# Editing a nanobody against an F5/8 type C domain

The surface this nanobody covers is mostly β-strand, with a tryptophan, a glutamate and a threonine exposed on it. Beside them runs a stretch rich in prolines and small nonpolar residues, and an arginine sits on a nearby helix. The target is an F5/8 type C domain-containing protein from Terriglobia, and the sequence may be just one domain of it.

Target sequence: MAPAFLLPESTAREGGQGPEFRLDAHTRQPLLLTLGINRILEQESLEVSVWGSCDGKEWRPLVAFPPKSYCGKYHLTLDLARHSDVAMLRAQWTMSRWDQDRPQPLFGFYVYAEELQLHVAGAA

Starting nanobody (VHH): EVQLVESGGGVVQPGGSLRLSCVASRITFSMGAIAWYRQTPGNQRDWLATIFVTGTEDYADSVKGRFTVSRDNAKNTVYLQMNSLRPEDTALYYCRDVASDYWGQGTLVTVSS

Co-folded model of the target and the binder:
């Protein structure tokens, strides 16, 4: 597949999900997933996961980034060979919730996918 | 590195209830998102439910309304409460740390008369 955003840069104050991304029928290479967080308003955590579906109706979690509280670029590998039934991907996210007397969090972030180059060490 | 151990499986009559536990160890931070799966012989593992660090819960349609996931971060434990059990719920049940892709060994649930 060509490199693409599963989730274009977005600003969010609550949990949500991105658009459905249809995989190329020939995609068999592991994907390098990048979570880029470029803005944080409160000291909260962002939990981003990538979900897969065969038909767009039933979804299951494939991989998840550990919760993040700092700006940065974070990487995960998604091995699509272990998910041969999956035809589409979707990013989903949740956030830490304070009690109602505190300001809501804000995160500016994106999720990017590209085929993992075979000679790249430490794709973890 | 996360180590996961499931427990609480057993034999139960149809319509009965069980509570499974997933205890996580060797966690340097808070426990991440934990998902429950089940597997019958000859089939792939089916996703059932996920509970996130934020407490958000997600369920497969097949178990919505019957199964409830919860977490106790002080004990590094996630629970799966299974109600209104049916013979087709008979399976080996696993928990999974979604971030690290570590799985427990599984706990067997048998629903029969």
């Amino acid at each position: 597949m060509a490199p693409a955003f599963l989730l274009p840069e977005s600003t969010a104050r609550e949990g949500g999900q991105g658009p459905e991304f249809r995989l190329d029928a020939h995609t068999r290479q592991p994907l390098l997933l990048t979570l880029g967080i470029n803005r944080i308003l409160e000291q909260e955590s962002l939990e981003v996961s990538v979900w897969g579906s065969c038909d767009g109706k039933e979804w299951r979690p494939l991989v998840a980034f550990p919760p993040k509280s700092y700006c940065g670029k974070y990487h995960l590998t998604l091995d699509l060979a272990r998910h041969s039934d999956v035809a589409m991907l979707r990013a989903q996210w949740t956030m830490s919730r304070w009690d109602q007397d505190r300001p809501q969090p804000l995160f500016g972030f994106y999720v990017y996918a590209e085929e993992l180059q075979l000679h790249v060490a430490g794709a973890a | 590195e996360v180590q996961l151990v499931e427990s609480g499986g057993g034999v139960v009559q149809p319509g009965g209830s069980l509570r499974l536990s997933c205890v996580a160890s060797r966690i340097t931070f808070s426990m991440g998102a934990i998902a429950w799966y089940r597997q019958t012989p000859g089939n792939q593992r089916d996703w059932l439910a996920t509970i996130f660090v934020t407490g958000t819960e997600d369920y497969a349609d097949s178990v919505k309304g019957r199964f409830t996931v919860s977490r106790d971060n002080a004990k590094n434990t996630v629970y799966l409460q299974m109600n209104s059990l049916r013979p087709e719920d008979t399976a080996l049940y696993y928990c999974r740390d979604v971030a690290s892709d570590y799985w427990g060994q599984g706990t067997l649930v048998t629903v029969s008369s």

Every structure and outcome here is computed, and none has been checked by experiment. Residues are numbered sequentially along each chain, without an antibody numbering scheme.

At the start, the binder's CDR2 lies across the strands, with F52 against the target's E47, S49 and W51. Framework residue W47 rests on target W51, R60 and P61. In CDR3, V98 meets target V63 and A64, and D101 forms a salt bridge with target R82. Each variant is compared with the parent sequence, meaning the best design so far.

## G32L

G32L is strongly disfavored by the calculation. The CDR1 glycine makes no steady target contact, and with leucine there the binder has no reliable placement. Leucine adds bulk and restricts the backbone, which may matter in this sequence, but the contacts offer no explanation.

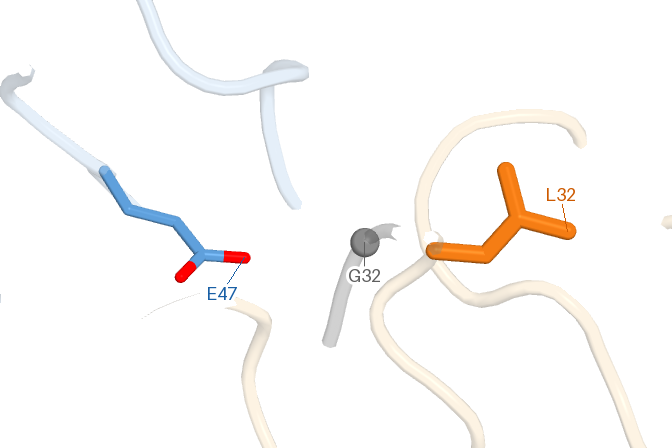
G32L near target E47, with the old side chain in gray, the new one in orange and target residues in blue. These views use one predicted model apiece and draw its polar contacts as dashes; a bond that most other predictions lack is treated as absent in the text.

## F52Q

With F52Q, the design is expected to be a much weaker binder. The CDR2 phenylalanine lies against target E47, S49 and W51, whereas the glutamine variant finds no convincing docked position. A flexible, polar amide is probably a poor substitute for a flat ring beside tryptophan.

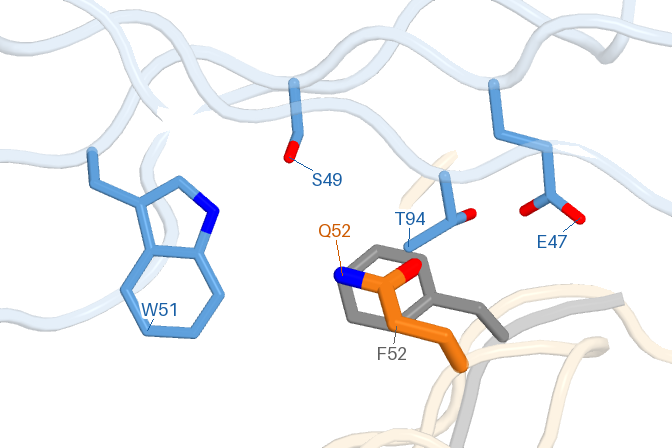
F52Q with target E47, S49, W51 and T94.

## F52L

F52L also gives a far poorer predicted binder. Leucine keeps the position hydrophobic, yet the modelled complex again becomes uncertain. This suggests that the patch around target W51 needs the shape of phenylalanine as well as its oiliness.

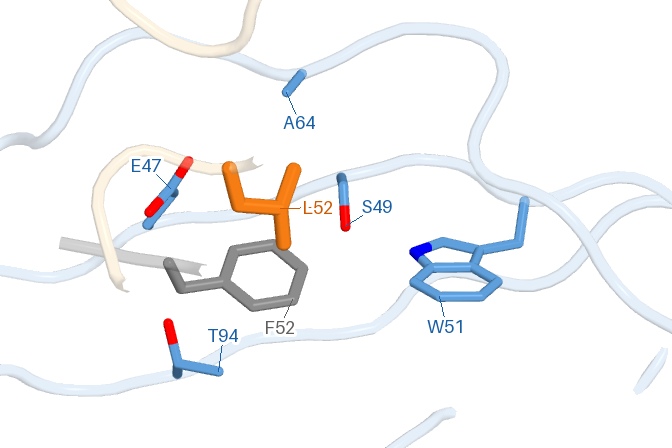
F52L with target E47, S49, W51, A64 and T94.

## G32L and A99V

Together, G32L and A99V are predicted to be highly deleterious. In the parent sequence, G32 has no stable contact and CDR3's A99 only grazes target A64. The variant cannot be placed with confidence. Since G32L does the same alone, this says little about valine.

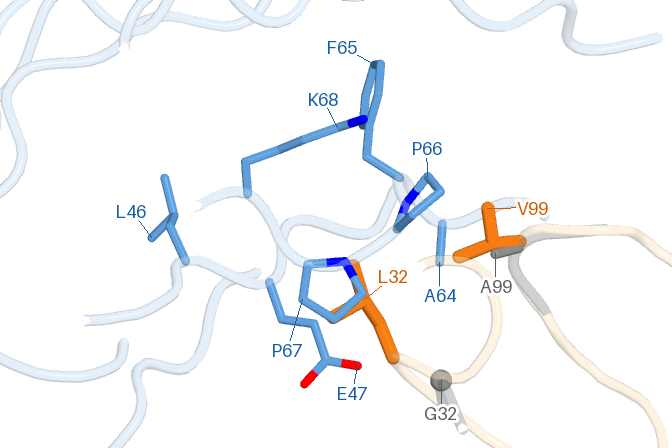
G32L and A99V laid onto the earlier design's pose, near target E47, A64, F65, P66 and P67.

## S100Y

The calculation favors S100Y. The CDR3 serine has no lasting contact, while tyrosine just reaches target P66. Aromatic rings often sit well against proline, although so light a touch hardly explains the gain. Y100 is carried forward.

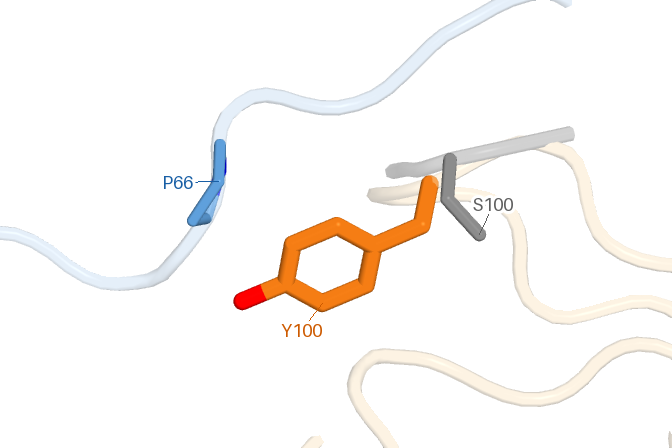
S100Y beside target P66.

## A99V

A99V, now alone on the Y100 parent sequence, is predicted to be beneficial. Alanine here contacts only target P66, whereas valine fits against A64, F65 and P66. Its two extra methyl groups seem to fill this nonpolar patch well enough to outweigh a lost backbone hydrogen bond between binder V98 and target A64. V99 joins the parent sequence.

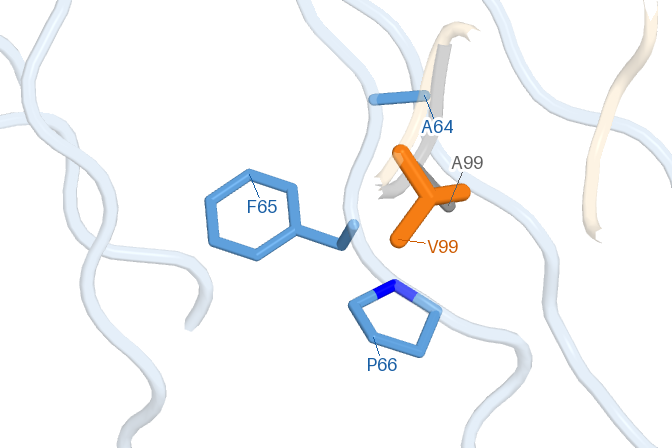
A99V against target A64, F65 and P66.

## Y100W

Y100W is predicted to be neutral. Tryptophan gives up the tyrosine's faint contact with target P66 and makes no steady one of its own. Binder V98 regains its backbone hydrogen bond to target A64, but V99 loses touch with F65, and these shifts may cancel. Tyrosine stays.

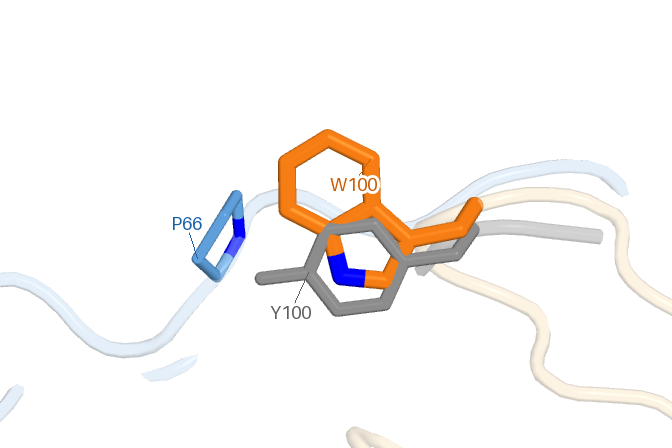
Y100W near target P66.

## A33H

The A33H variant is expected to bind much more weakly. This CDR1 alanine only brushes target E47, and histidine leaves the binder without a dependable pose. There may be too little room for a ring here.

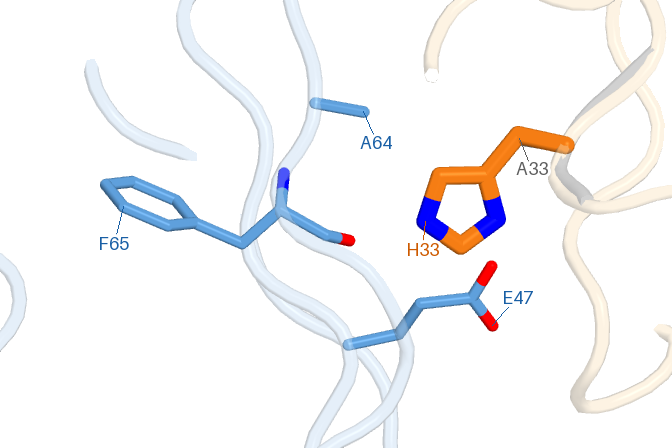
A33H laid onto the earlier design's pose, near target E47, A64 and F65.

## R96M

R96M is heavily disfavored by the calculation. The CDR3 arginine hydrogen-bonds to the backbone of target P61 and L62, and no trustworthy complex emerges with methionine. Methionine is long and flexible too, but its side chain cannot donate hydrogen bonds, which may be part of the problem.

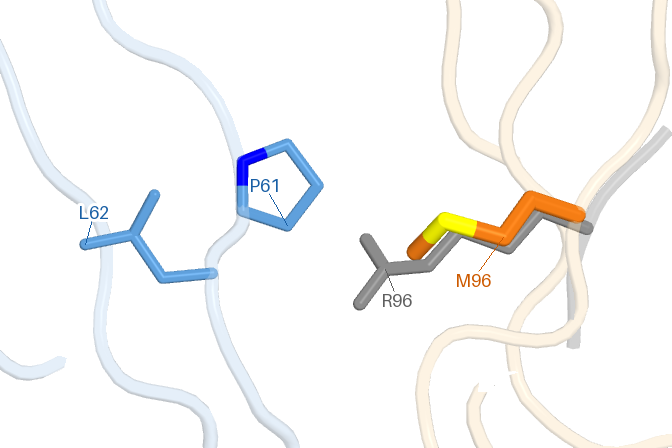
R96M beside target P61 and L62.

## F52Y and V53T

Combining F52Y with V53T yields a much poorer predicted binder. In the parent sequence, F52 covers target E47, S49, W51 and T94, while V53 lies against E47 and P67 and makes a backbone hydrogen bond to E47. The variant's placement is unresolved. Each edit brings a hydroxyl to a nonpolar side chain, which is costly if it is buried without a partner, and either could be responsible.

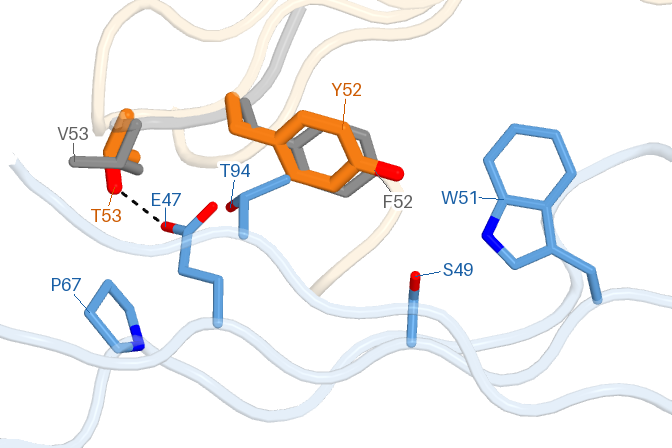
F52Y and V53T with target E47, S49, W51, P67 and T94.

## V53R and T54S

The pair V53R and T54S is expected to make a stronger binder. Arginine keeps valine's backbone hydrogen bond to target E47 and its contact with P67, but no longer packs against E47. No salt bridge appears, despite the opposite charges.

Serine preserves threonine's hydrogen bonds to target E47 and T94 while letting go of M95 and S96. Further along CDR2, D58 gains a hydrogen bond to target Q92. The loop may be settling more comfortably on the strands, though neither edit can be credited alone. Both are carried forward.

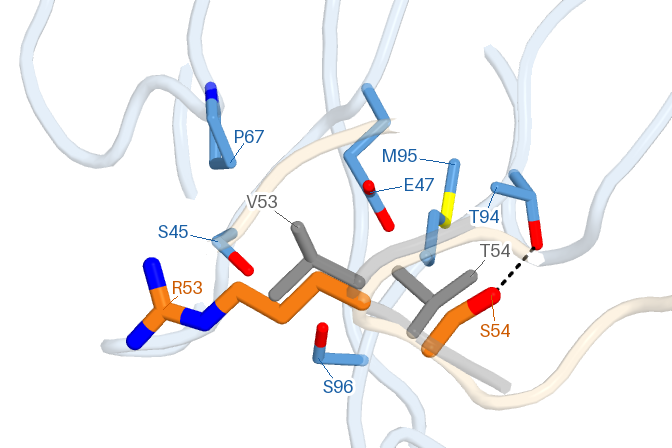
V53R and T54S with target S45, E47, P67, T94, M95 and S96.

## S54L

S54L is predicted to be strongly deleterious. Leucine keeps the backbone hydrogen bond to target E47 and spreads across S45, E47, P67, M95 and S96, but it cannot make serine's hydrogen bond to T94. Binder F52 and T56 also lose interactions with T94, and D58 loses its bond to target Q92.

Binder T50 now packs on target P61, and V98 recovers its backbone bond to A64. The added contact apparently cannot make up for unsettling the polar network around target T94.

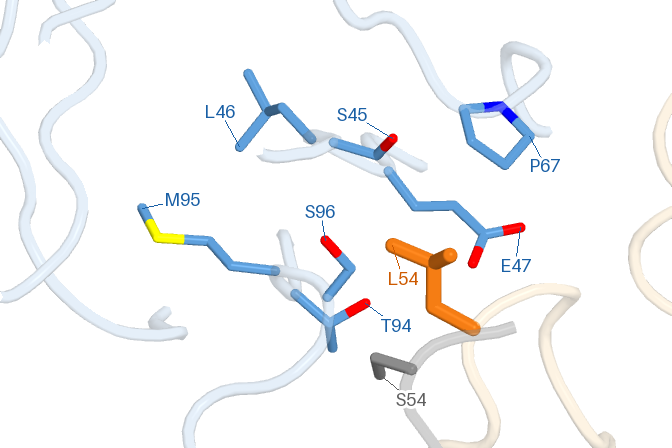
S54L among target S45, E47, P67, T94, M95 and S96.

## T50L and R53Y

The calculation strongly disfavors T50L with R53Y. In CDR2, T50 only skims target P61, while leucine presses on both W51 and P61. Tyrosine retains the backbone bond to target E47 but drops arginine's contact with P67.

Binder F52 comes away from target W51, and S54 trades its backbone bond to E47 and its bond to T94 for a different hydrogen bond to E47. Leucine may be crowding out F52, but the two edits cannot be separated.

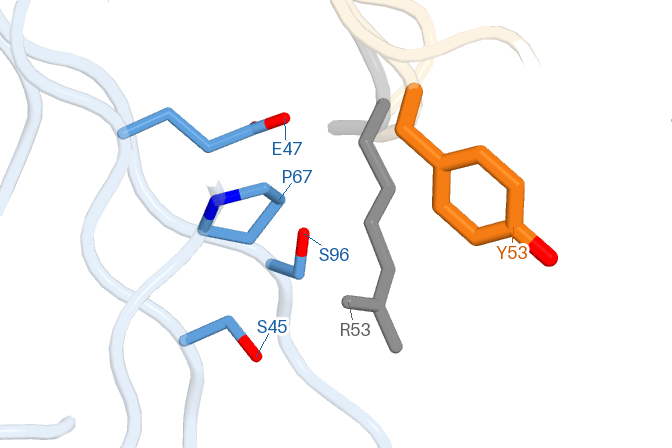
R53Y with target S45, E47, P67 and S96.

## G32L and R53L

G32L with R53L is predicted to be roughly neutral. G32 lightly touches target E47 and P67 in this parent sequence, and L32 packs against P67. L53 keeps the backbone bond to E47 but gives up P67, and binder D58 loses its bond to target Q92.

So leucine can fit at position 32 in some settings, perhaps here by taking over the proline contact from position 53. The parent sequence is unchanged.

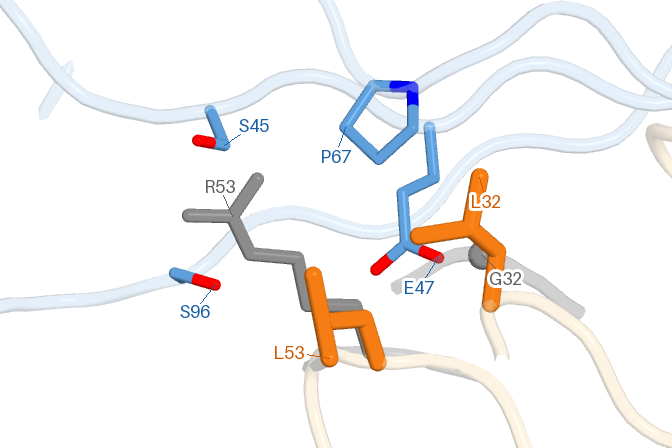
G32L and R53L with target S45, E47, P67 and S96.

## V99L

A much weaker binder is expected from V99L. Valine sits against target A64, F65 and P66, but with leucine the docking becomes unreliable. Leucine branches one carbon further from the backbone, and this patch seems to prefer the more compact shape.

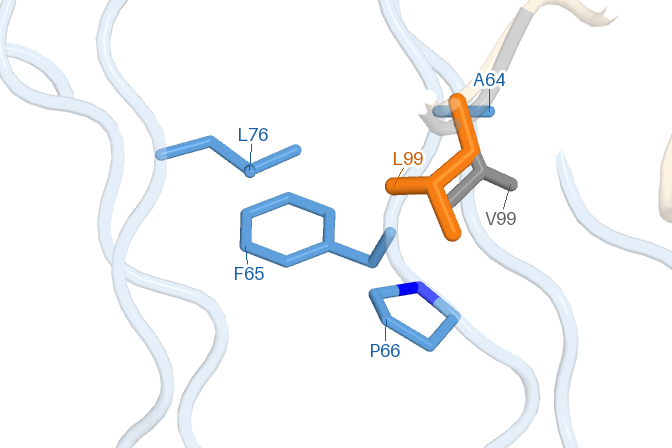
V99L near target A64, F65, P66 and L76.

## F52A and S54R

F52A paired with S54R makes a far poorer predicted binder. Alanine removes the ring that covers target E47, W51 and T94, and arginine replaces the small hydroxyl bonded to T94. No well-defined complex results. Both positions have been sensitive to single edits, so either change might suffice.

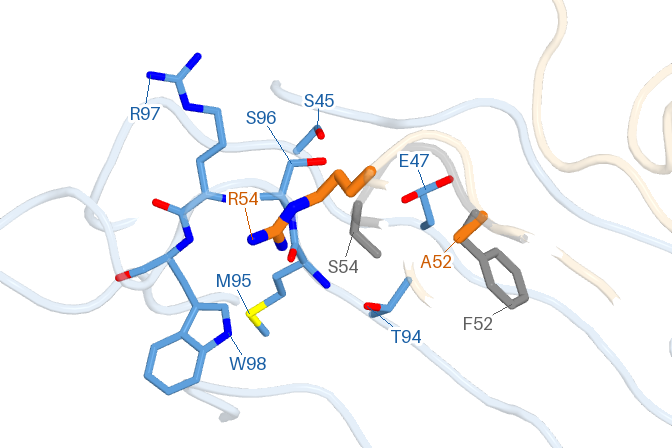
F52A and S54R laid onto the earlier design's pose, near target S45, E47, T94, M95 and S96.

## R96Y

R96Y leaves predicted binding about the same. Arginine's hydrogen bond to the backbone of target L62 gives way to glancing tyrosine contacts with L62 and R82. That bond is therefore dispensable in this parent sequence, and the contacts do not explain why tyrosine is tolerated when methionine earlier was not. Arginine stays.

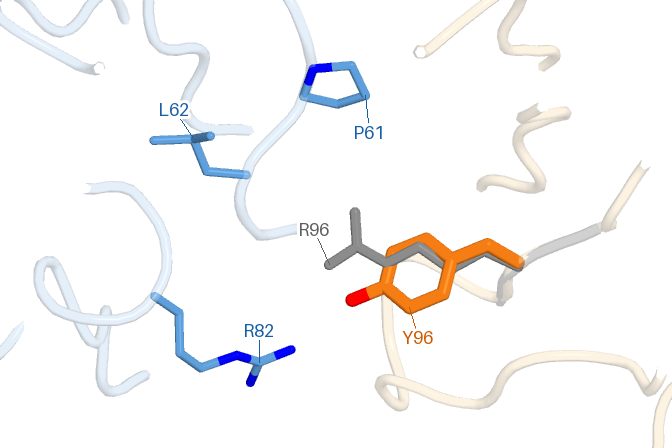
R96Y with target P61, L62 and R82.

## V99F

V99F is predicted to be highly deleterious. Phenylalanine keeps valine's contacts with target A64, F65 and P66 and also reaches L76, but binder D58 loses its hydrogen bond to target Q92. As with leucine, the extra bulk may be more than the site accepts, here perhaps shifting the binder.

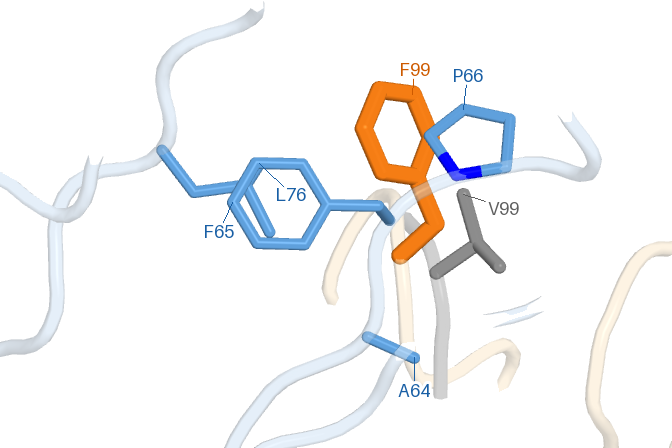
V99F against target A64, F65, P66 and L76.

## The resulting design

The best design carries V53R, T54S, A99V and S100Y. It is a far better predicted binder than the start, and its interface is modelled with confidence.

Final sequence: EVQLVESGGGVVQPGGSLRLSCVASRITFSMGAIAWYRQTPGNQRDWLATIFRSGTEDYADSVKGRFTVSRDNAKNTVYLQMNSLRPEDTALYYCRDVVYDYWGQGTLVTVSS

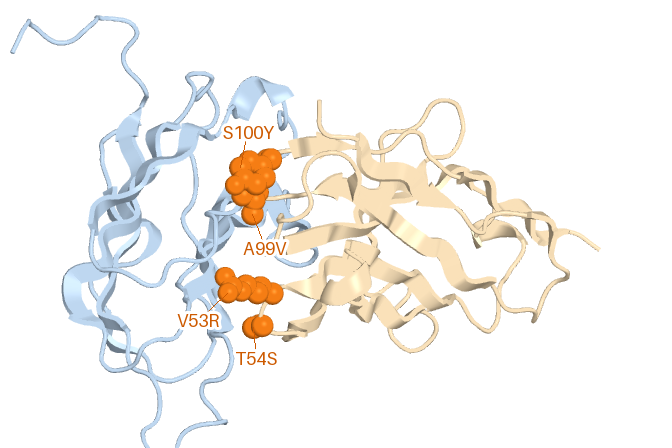
The final complex, with the target in pale blue, the binder in pale orange and side chains that differ from the start as orange spheres.

## What this target wants

The predictions favor aromatic packing around the target's W51, supplied by binder W47 and F52. Every variant that replaces F52 fares much worse. Beside it, they favor a small hydroxyl residue at binder position 54, with S54 and T56 hydrogen-bonded to target T94 and D58 to target Q92. Position 53 looks more flexible, since its bond to target E47 uses the backbone. Target P67 is covered from position 53 or 32 in the designs that hold up.

In CDR3, the predictions favor compact nonpolar side chains on target V63 through P66, especially valine at 99, with tyrosine or tryptophan at 100. Arginine or tyrosine serves at 96. The final design also keeps the salt bridge from binder D101 to target R82, and leaves binder D61 near the like-charged target E58, though no edit tests either pair.

The calculations argue against histidine at binder position 33, methionine at 96 and large side chains at 54 or 99, while leucine at 32 depends on its context. On this surface, a side chain that touches more of the target can still make a poorer predicted binder, especially when the CDR2 hydrogen bonds are lost along the way.